Client: My target is a periplasmic protein from Campylobacterota: MFFRLLFYACCFGTFVSAHPHVFIETKVDVLPEKIIVTWSFDEMSSAMLMDDYDKNKNKKLDPDEVAFMEKDHFRTLEPYSYFIHMSDGKDEFDLKRVGEFSALFDAKKLIYTFAIPKPKFKKYELRFYDAEMYVALILKKEWLTCKEPMKCKIEGYDADFYYAYKVMVQE
My starting design is a 67-residue minibinder: MDDEMRDYYIEKIRELTRKHGRRLSPEARARLAELLELMENGDDQETLFEAIAEYIDFVKEQKRKLQ

Predicted structure:
């Protein structure tokens, strides 16, 4: 339970806004052997996270800071499936594992990169949402790459009360 | 600006008003009307994102009242 509160405290520094206001531009690279996801946090969220994790205030993340950021922030998102949900079109499943985490700060934005292992399904959807509606993940067609033999399509959809994005993948 | 996202929220606010308006307080209906105006007439991304955030907070608040 406290992992959700710790996440928002780390992202915003205070709880002065009741708004779900972490906006993440999400790039997706679908490869035959894995899926690479790149998160670019909005500038305000980036600044708040950097304030928490850039200990020597040089506006760079050294390896120790990246390792701590992975443990203290990124991995606390596992209960939320890292805001990515696998679907066979009928049922949804949470991600069990993600790997290859890295982070950097560039042009006032904090950037996370990580990998989803190759799914066991030949046809699946990746649905990008936060069930608590505190984080909004934004995708665009130009931020999706899909290497042969994989075939991909992106679309927005109605996630009950908010607009979300999904990437449909077929091997 | 993502026009599909803007159009989605405009339609959701209109749908919410149509389906549930009689169960909402006058204050809640006025807030929905204000959000709709911001969505329809806002011309920058910051205004749109703020309106979306306020809409989401409104929906979360109202779902509790309807349970």
């Amino acid at each position: 339970m406290f992992f959700r509160l710790l996440f928002y405290a780390c992202c915003f520094g205070t709880f002065v806004s009741a708004h779900p206001h972490v906006f993440i531009e999400t790039k997706v690279d679908v490869l035959p052997e894995k899926i690479i996801v790149t998160w670019s946090f909005d500038e305000m969220s980036s600044a708040m996270l950097m304030d928490d994790y850039d200990k020597n205030k040089n506006k760079k993340l050294d390896p120790d800071e990246v390792a701590f950021m992975e443990k203290d922030h990124f991995r606390t998102l596992e209960p939320y499936s890292y805001f990515i949900h696998m679907s066979d079109g009928k049922d949804e499943f949470d991600l069990k594992r993600v790997g290859e985490f890295s982070a950097l700060f560039d042009a006032k934005k904090l950037i996370y990169t990580f990998a989803i292992p190759k799914p066991k399904f030949k046809k699946y959807e990746l649905r990008f949402y936060d069930a608590e509606m505190y984080v909004a993940l934004i995708l665009k067609k130009e931020w999706l790459t899909c290497k042969e033999p994989m075939k991909c399509k992106i679309e927005g959809y109605d996630a009950d009360f908010y607009y979300a994005y999904k990437v449909m993948v077929q091997e | 600006m993502d026009d599909e996202m803007r159009d989605y929220y405009i339609e959701k606010i209109r749908e919410l008003t149509r389906k549930h308006g009689r169960r909402l307080s006058p204050e809640a209906r006025a807030r929905l009307a204000e959000l709709l105006e911001l969505m329809e007439n806002g011309d920058d991304q910051e205004t749109l994102f703020e309106a979306i955030a306020e809409y989401i907070d409104f929906v979360k608040e109202q779902k509790r009242k309807l349970q």
How does it sit?

Consultant: It uses helices 1 and 3. On helix 1, binder M5, Y8 and Y9 lie against target Y163 and its surroundings, while binder K12 forms a salt bridge with target D158. On helix 3, binder F49, A53, I56 and V59 meet target F23, H21, M133 and F161, respectively. All structures and binding effects here are computed, not measured. Each variant is made from, and compared with, the best design so far, called the reference.

Client: Does Y to M at position 8 raise, lower or preserve binding?

Consultant: It lowers predicted binding. Binder Y8 nestles against target D158, F161, Y162 and Y163, hydrogen bonding to D158 and the Y162 backbone. The variant cannot be placed reliably, but methionine lacks both the ring and the hydroxyl, which probably explains the loss.

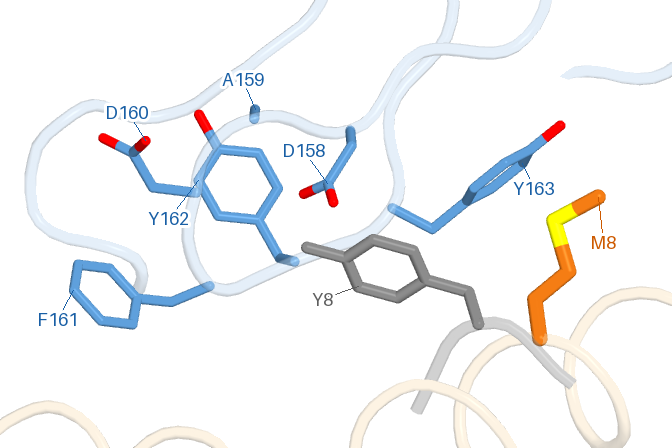
Y to M at binder position 8, with the old side chain gray, the new one orange, and target residues D158 through Y163 blue. Dashes in these pictures mark polar contacts in a single prediction; some don't hold up in repeat predictions, and the text doesn't count them.

Client: Would ordering E to Y at position 4 with Y to W at position 9 give me a better binder?

Consultant: No, a far worse one is predicted. Binder E4 hydrogen bonds to target Y163, and binder Y9 rests against target Y162 and Y163, bonding to the latter's backbone. Larger rings may disrupt this fit, but the variant's pose is uncertain and neither substitution is isolated.

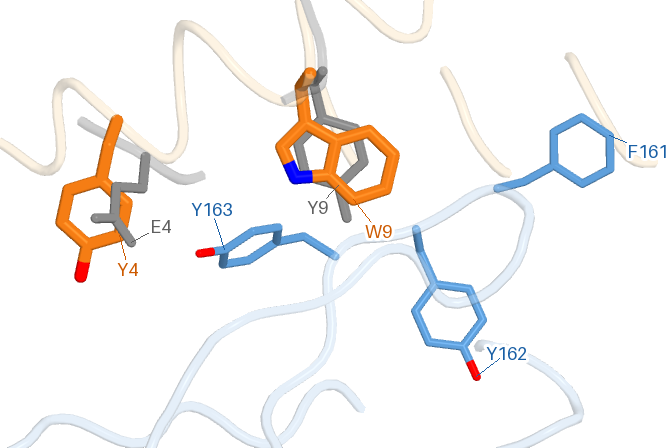
E to Y at position 4 and Y to W at position 9, overlaid on the reference pose beside target F161, Y162 and Y163.

Client: My colleague thinks D to T at position 2 with Y to W at position 9 binds more poorly. Is that true?

Consultant: Yes, the prediction agrees. Binder D2 hydrogen bonds to target Y165 in the reference, while the variant has no dependable pose. Both variants containing binder W9 lose ground, making tryptophan a suspect, though it never appears alone.

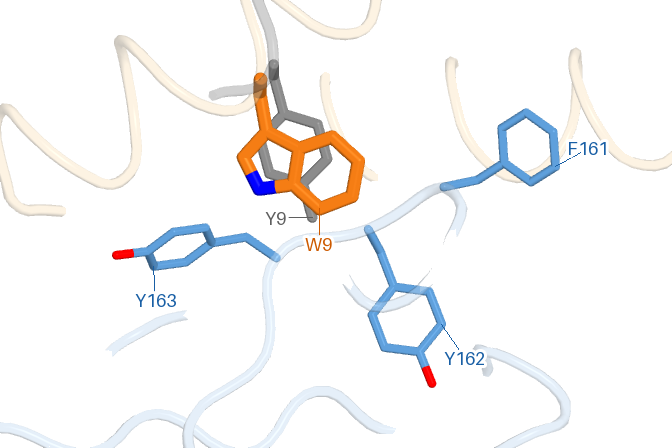
Y to W at position 9, overlaid on the reference pose near target Y162 and Y163.

Client: Does M to L at position 5 with F to Y at position 49 strengthen or weaken the complex?

Consultant: It strengthens the modelled complex, and both substitutions enter the reference. Binder L5 keeps methionine's contacts with target I138 and Y163. Binder Y49 still touches target F23, and adds contact with target I138 and a hydrogen bond to target E25. The new hydroxyl plausibly helps, but the gain belongs to the pair.

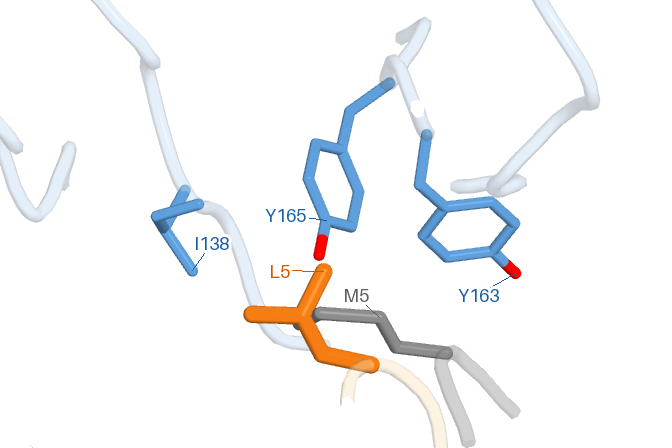
M to L at position 5, beside target I138, Y163 and Y165.

Client: True or false: K to I at position 60 would outperform the reference.

Consultant: False, they are expected to roughly tie, so lysine stays. Binder K60 touches target M133 and hydrogen bonds to the backbone of target E132 and M133. Isoleucine leans on target F161 instead, perhaps offsetting the lost bonds with nonpolar contact.

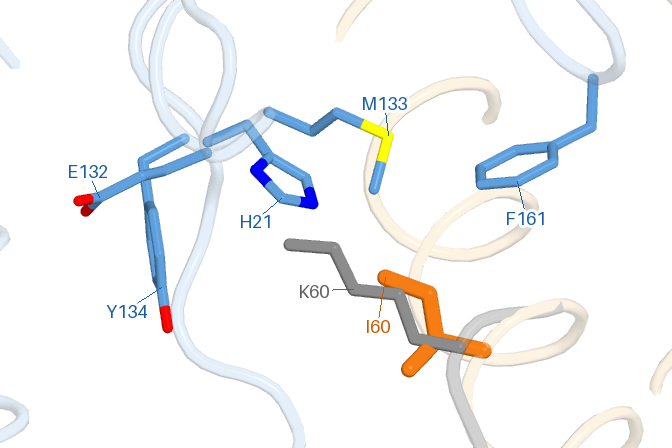
K to I at position 60, with target E132, M133 and F161.

Client: What does L to D at position 5 do to binding?

Consultant: It lowers computed binding. Aspartate hydrogen bonds to target Y165 but gives up leucine's packing against target I138 and Y163. That greasy patch seems poorly suited to a short, charged side chain.

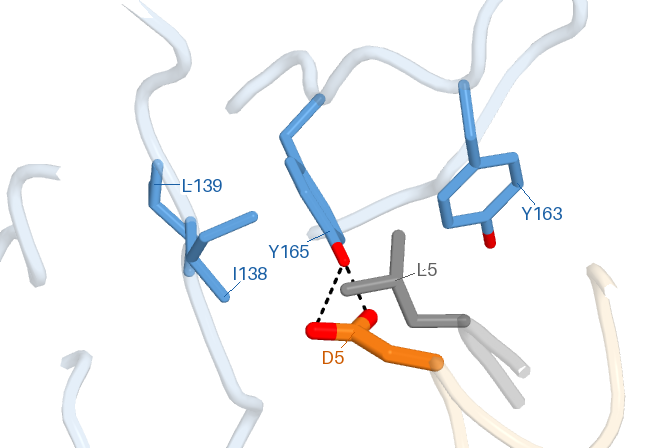
L to D at position 5, near target I138, Y163 and Y165.

Client: Would Y to H at position 8 be a better binder to order?

Consultant: No, it is predicted to be worse. Histidine keeps a hydrogen bond to target D158 and contact with target Y163, but loses the packing against target D158 and Y162 and the backbone bond. Its smaller ring apparently cannot span the site.

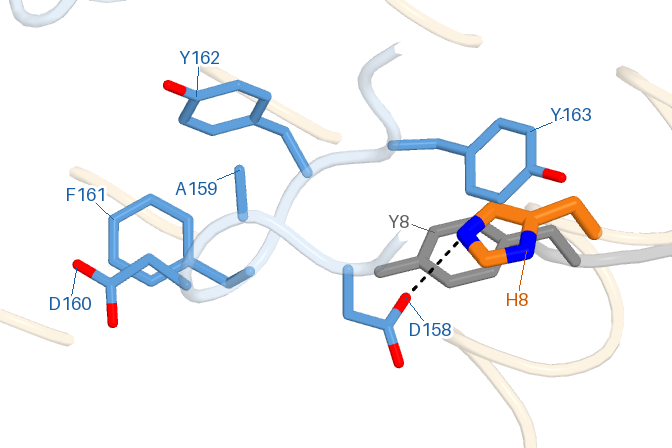
Y to H at position 8, with target D158, Y162 and Y163.

Client: My colleague expects A to I at position 53 to bind more poorly. Do you agree?

Consultant: Yes, predicted binding is far poorer. Binder A53 sits against target H21 and F23. No trustworthy pose emerges with isoleucine, whose branched bulk probably holds helix 3 off that surface.

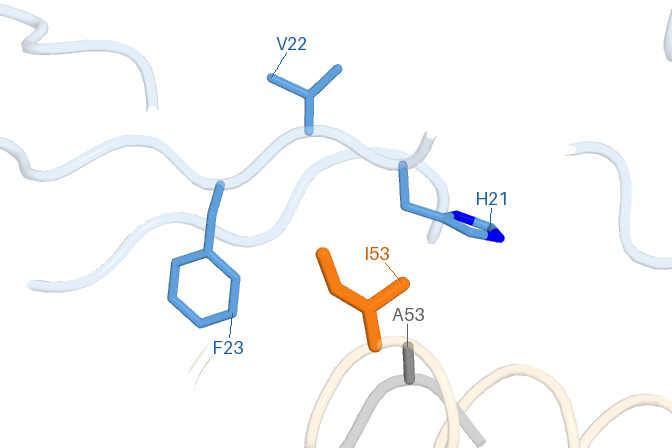
A to I at position 53, beside target H21 and F23.

Client: Does R to A at position 31 strengthen or weaken the complex?

Consultant: It probably weakens it, though the prediction leaves doubt. Neither residue at this helix 2 position touches the target consistently. Elsewhere, binder Q45 gains a hydrogen bond to target E25, and binder E46 no longer sits near the like charge of target D42. These changes do not explain a loss.

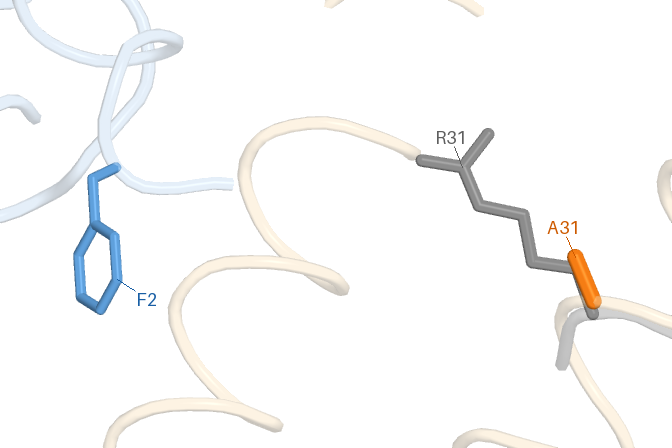
R to A at position 31, with target F2.

Client: True or false: E to R at position 27 with K to W at position 60 would beat the reference.

Consultant: False, it is expected to underperform. Binder position 27 has no lasting target contact either way. Tryptophan loses lysine's hold on target E132 and M133 and, unlike isoleucine, finds no replacement. That may be the cost, but either substitution could contribute.

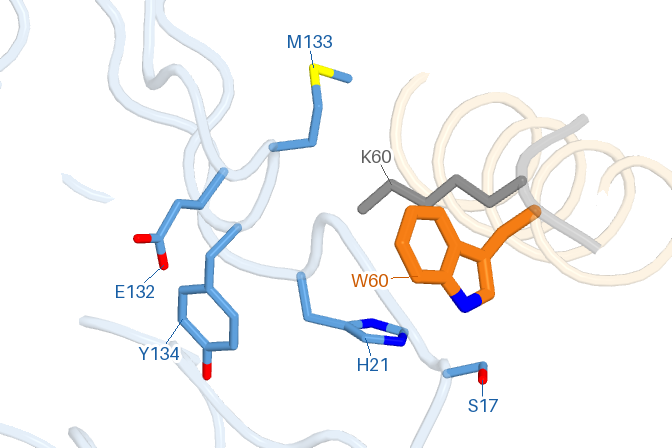
K to W at position 60, with target E132 and M133.

Client: Does Y to F at position 49 with D to E at position 57 raise, lower or preserve binding?

Consultant: It lowers predicted binding. Binder E57 touches and hydrogen bonds to target H21, as aspartate does. Binder F49 contacts target F23 and D42 but loses target I138 and the bond to target E25. This again suggests that the hydroxyl matters, without isolating it.

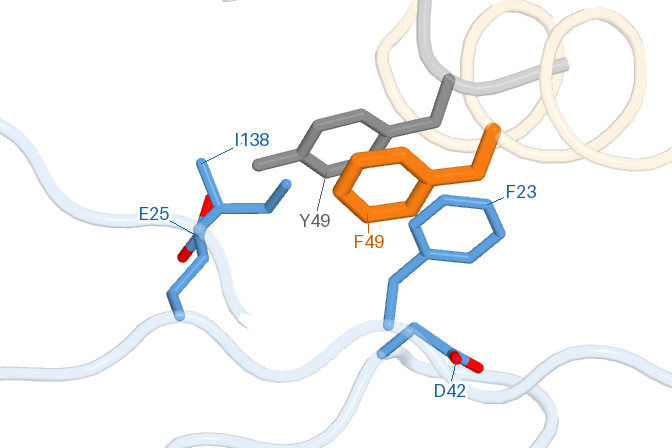
Y to F at position 49, among target F23, E25, D42 and I138.

Client: Would ordering Y to N at position 8 improve on what I have?

Consultant: No, expect a worse binder. Of tyrosine's partners, asparagine keeps only target Y163, and binder E4 and L5 lose their contacts with that residue. Like methionine and histidine, it seems unable to replace a large ring tipped with a hydroxyl.

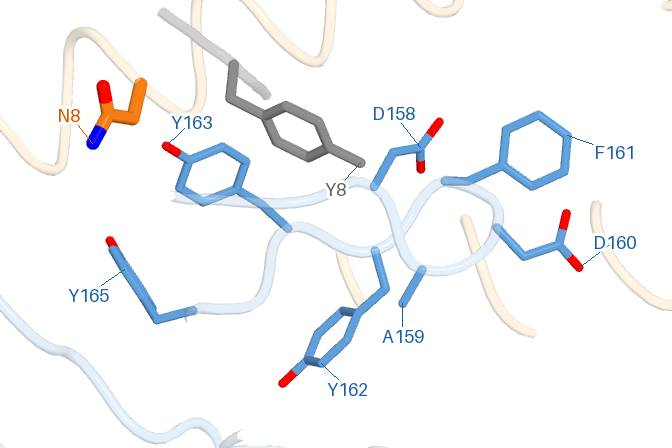
Y to N at position 8, near target D158, Y162 and Y163.

Client: Is my colleague right that K to Q at position 12 binds more poorly?

Consultant: Yes, much more poorly in the prediction. Binder K12 pairs with target D158 and hydrogen bonds to the backbone of target D160. With neutral glutamine, the binder adopts a different pose, where Q12 touches target Y163 and bonds to its backbone. The positive charge may help set the binder's orientation.

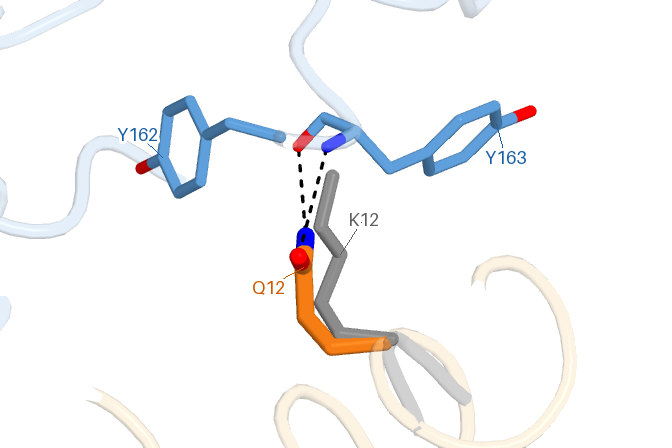
K to Q at position 12, with the old binder overlaid on the new pose near target Y162 and Y163.

Client: Does Y to L at position 9 with Y to R at position 49 strengthen or weaken the complex?

Consultant: It greatly weakens the modelled complex, leaving no reliable pose. The binder gives up one tyrosine facing target Y163 and another facing target F23, E25 and I138. Losing aromatic packing on both helices is a likely cause, though their shares cannot be separated.

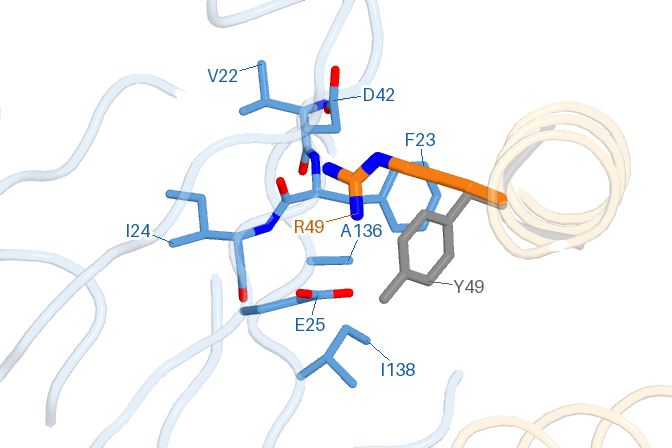
Y to R at position 49, overlaid on the reference pose among target F23, E25 and I138.

Client: True or false: A to G at position 53 with R to K at position 64 would outperform the reference.

Consultant: True, it is predicted to, and both substitutions carry forward. Binder G53 trades alanine's packing against target H21 and F23 for a hydrogen bond from its own backbone to H21. Neither residue at binder position 64 makes steady target contact. Glycine usually costs helix stability but may allow a closer approach here, which fits the isoleucine result, although its effect is not isolated.

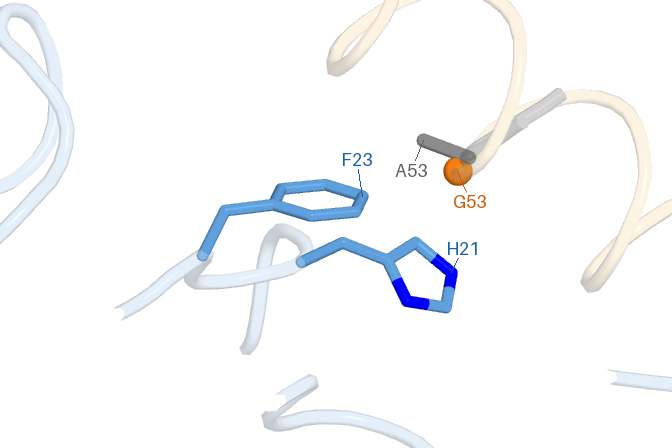
A to G at position 53, beside target H21 and F23.

Client: Does Y to F at position 55 raise, lower or preserve binding?

Consultant: It raises predicted binding and joins the reference. Binder Y55 only grazes target F161, whereas phenylalanine settles against it. Binder Y8 and K12 also gain contact with that ring, and Y8 bonds to the target F161 backbone, although K12 loses its bond to the target D160 backbone. Removing the hydroxyl plausibly lets this cluster close up.

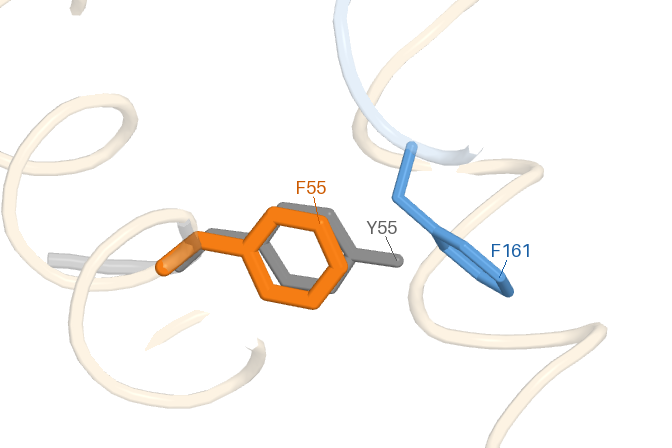
Y to F at position 55, beside target F161.

Client: Would ordering K to I at position 12 give me a better binder?

Consultant: No, a far worse one is predicted. Lysine's salt bridge to target D158 and contact with target F161 disappear, and isoleucine lies against target Y163 in an altered pose. As with glutamine, the missing charge is the likely reason.

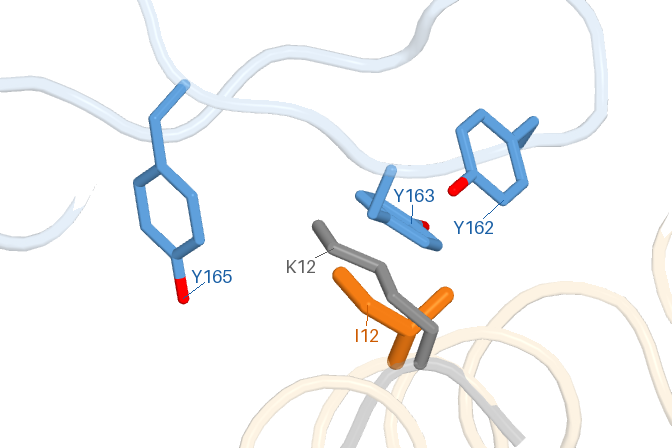
K to I at position 12, with the old binder overlaid on the new pose near target Y162, Y163 and Y165.

Client: Which design is best overall?

Consultant: The one combining M to L at position 5, F to Y at position 49, A to G at position 53, Y to F at position 55 and R to K at position 64. Its interface is confidently modelled, and its predicted binding is far better than the start's. Its sequence is: MDDELRDYYIEKIRELTRKHGRRLSPEARARLAELLELMENGDDQETLYEAIGEFIDFVKEQKKKLQ

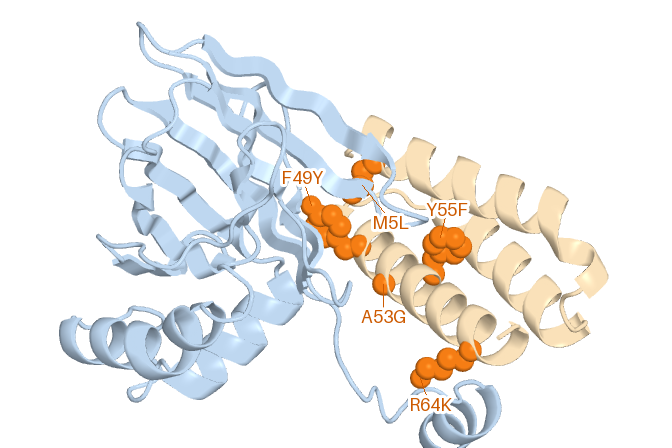
The final complex, with the target pale blue, the binder pale orange and side chains that differ from the start as orange spheres.

Client: What does this target want from a binder?

Consultant: The predictions favor enclosing target F161 and Y163 while satisfying nearby D158. On the binder, that means tyrosine at 8, positively charged lysine at 12, phenylalanine at 55, a nonpolar residue such as leucine at 5, and probably tyrosine at 9. Paired substitutions also point to tyrosine at 49, facing target F23 and E25, and a tiny residue at 53, facing target H21. Binder position 60 accepts lysine or isoleucine.

They disfavor smaller replacements at 8, neutral ones at 12, aspartate at 5 and bulk at 53. With less certainty, because each comes with another substitution, they also argue against tryptophan at 9 or 60, leucine at 9 and arginine at 49.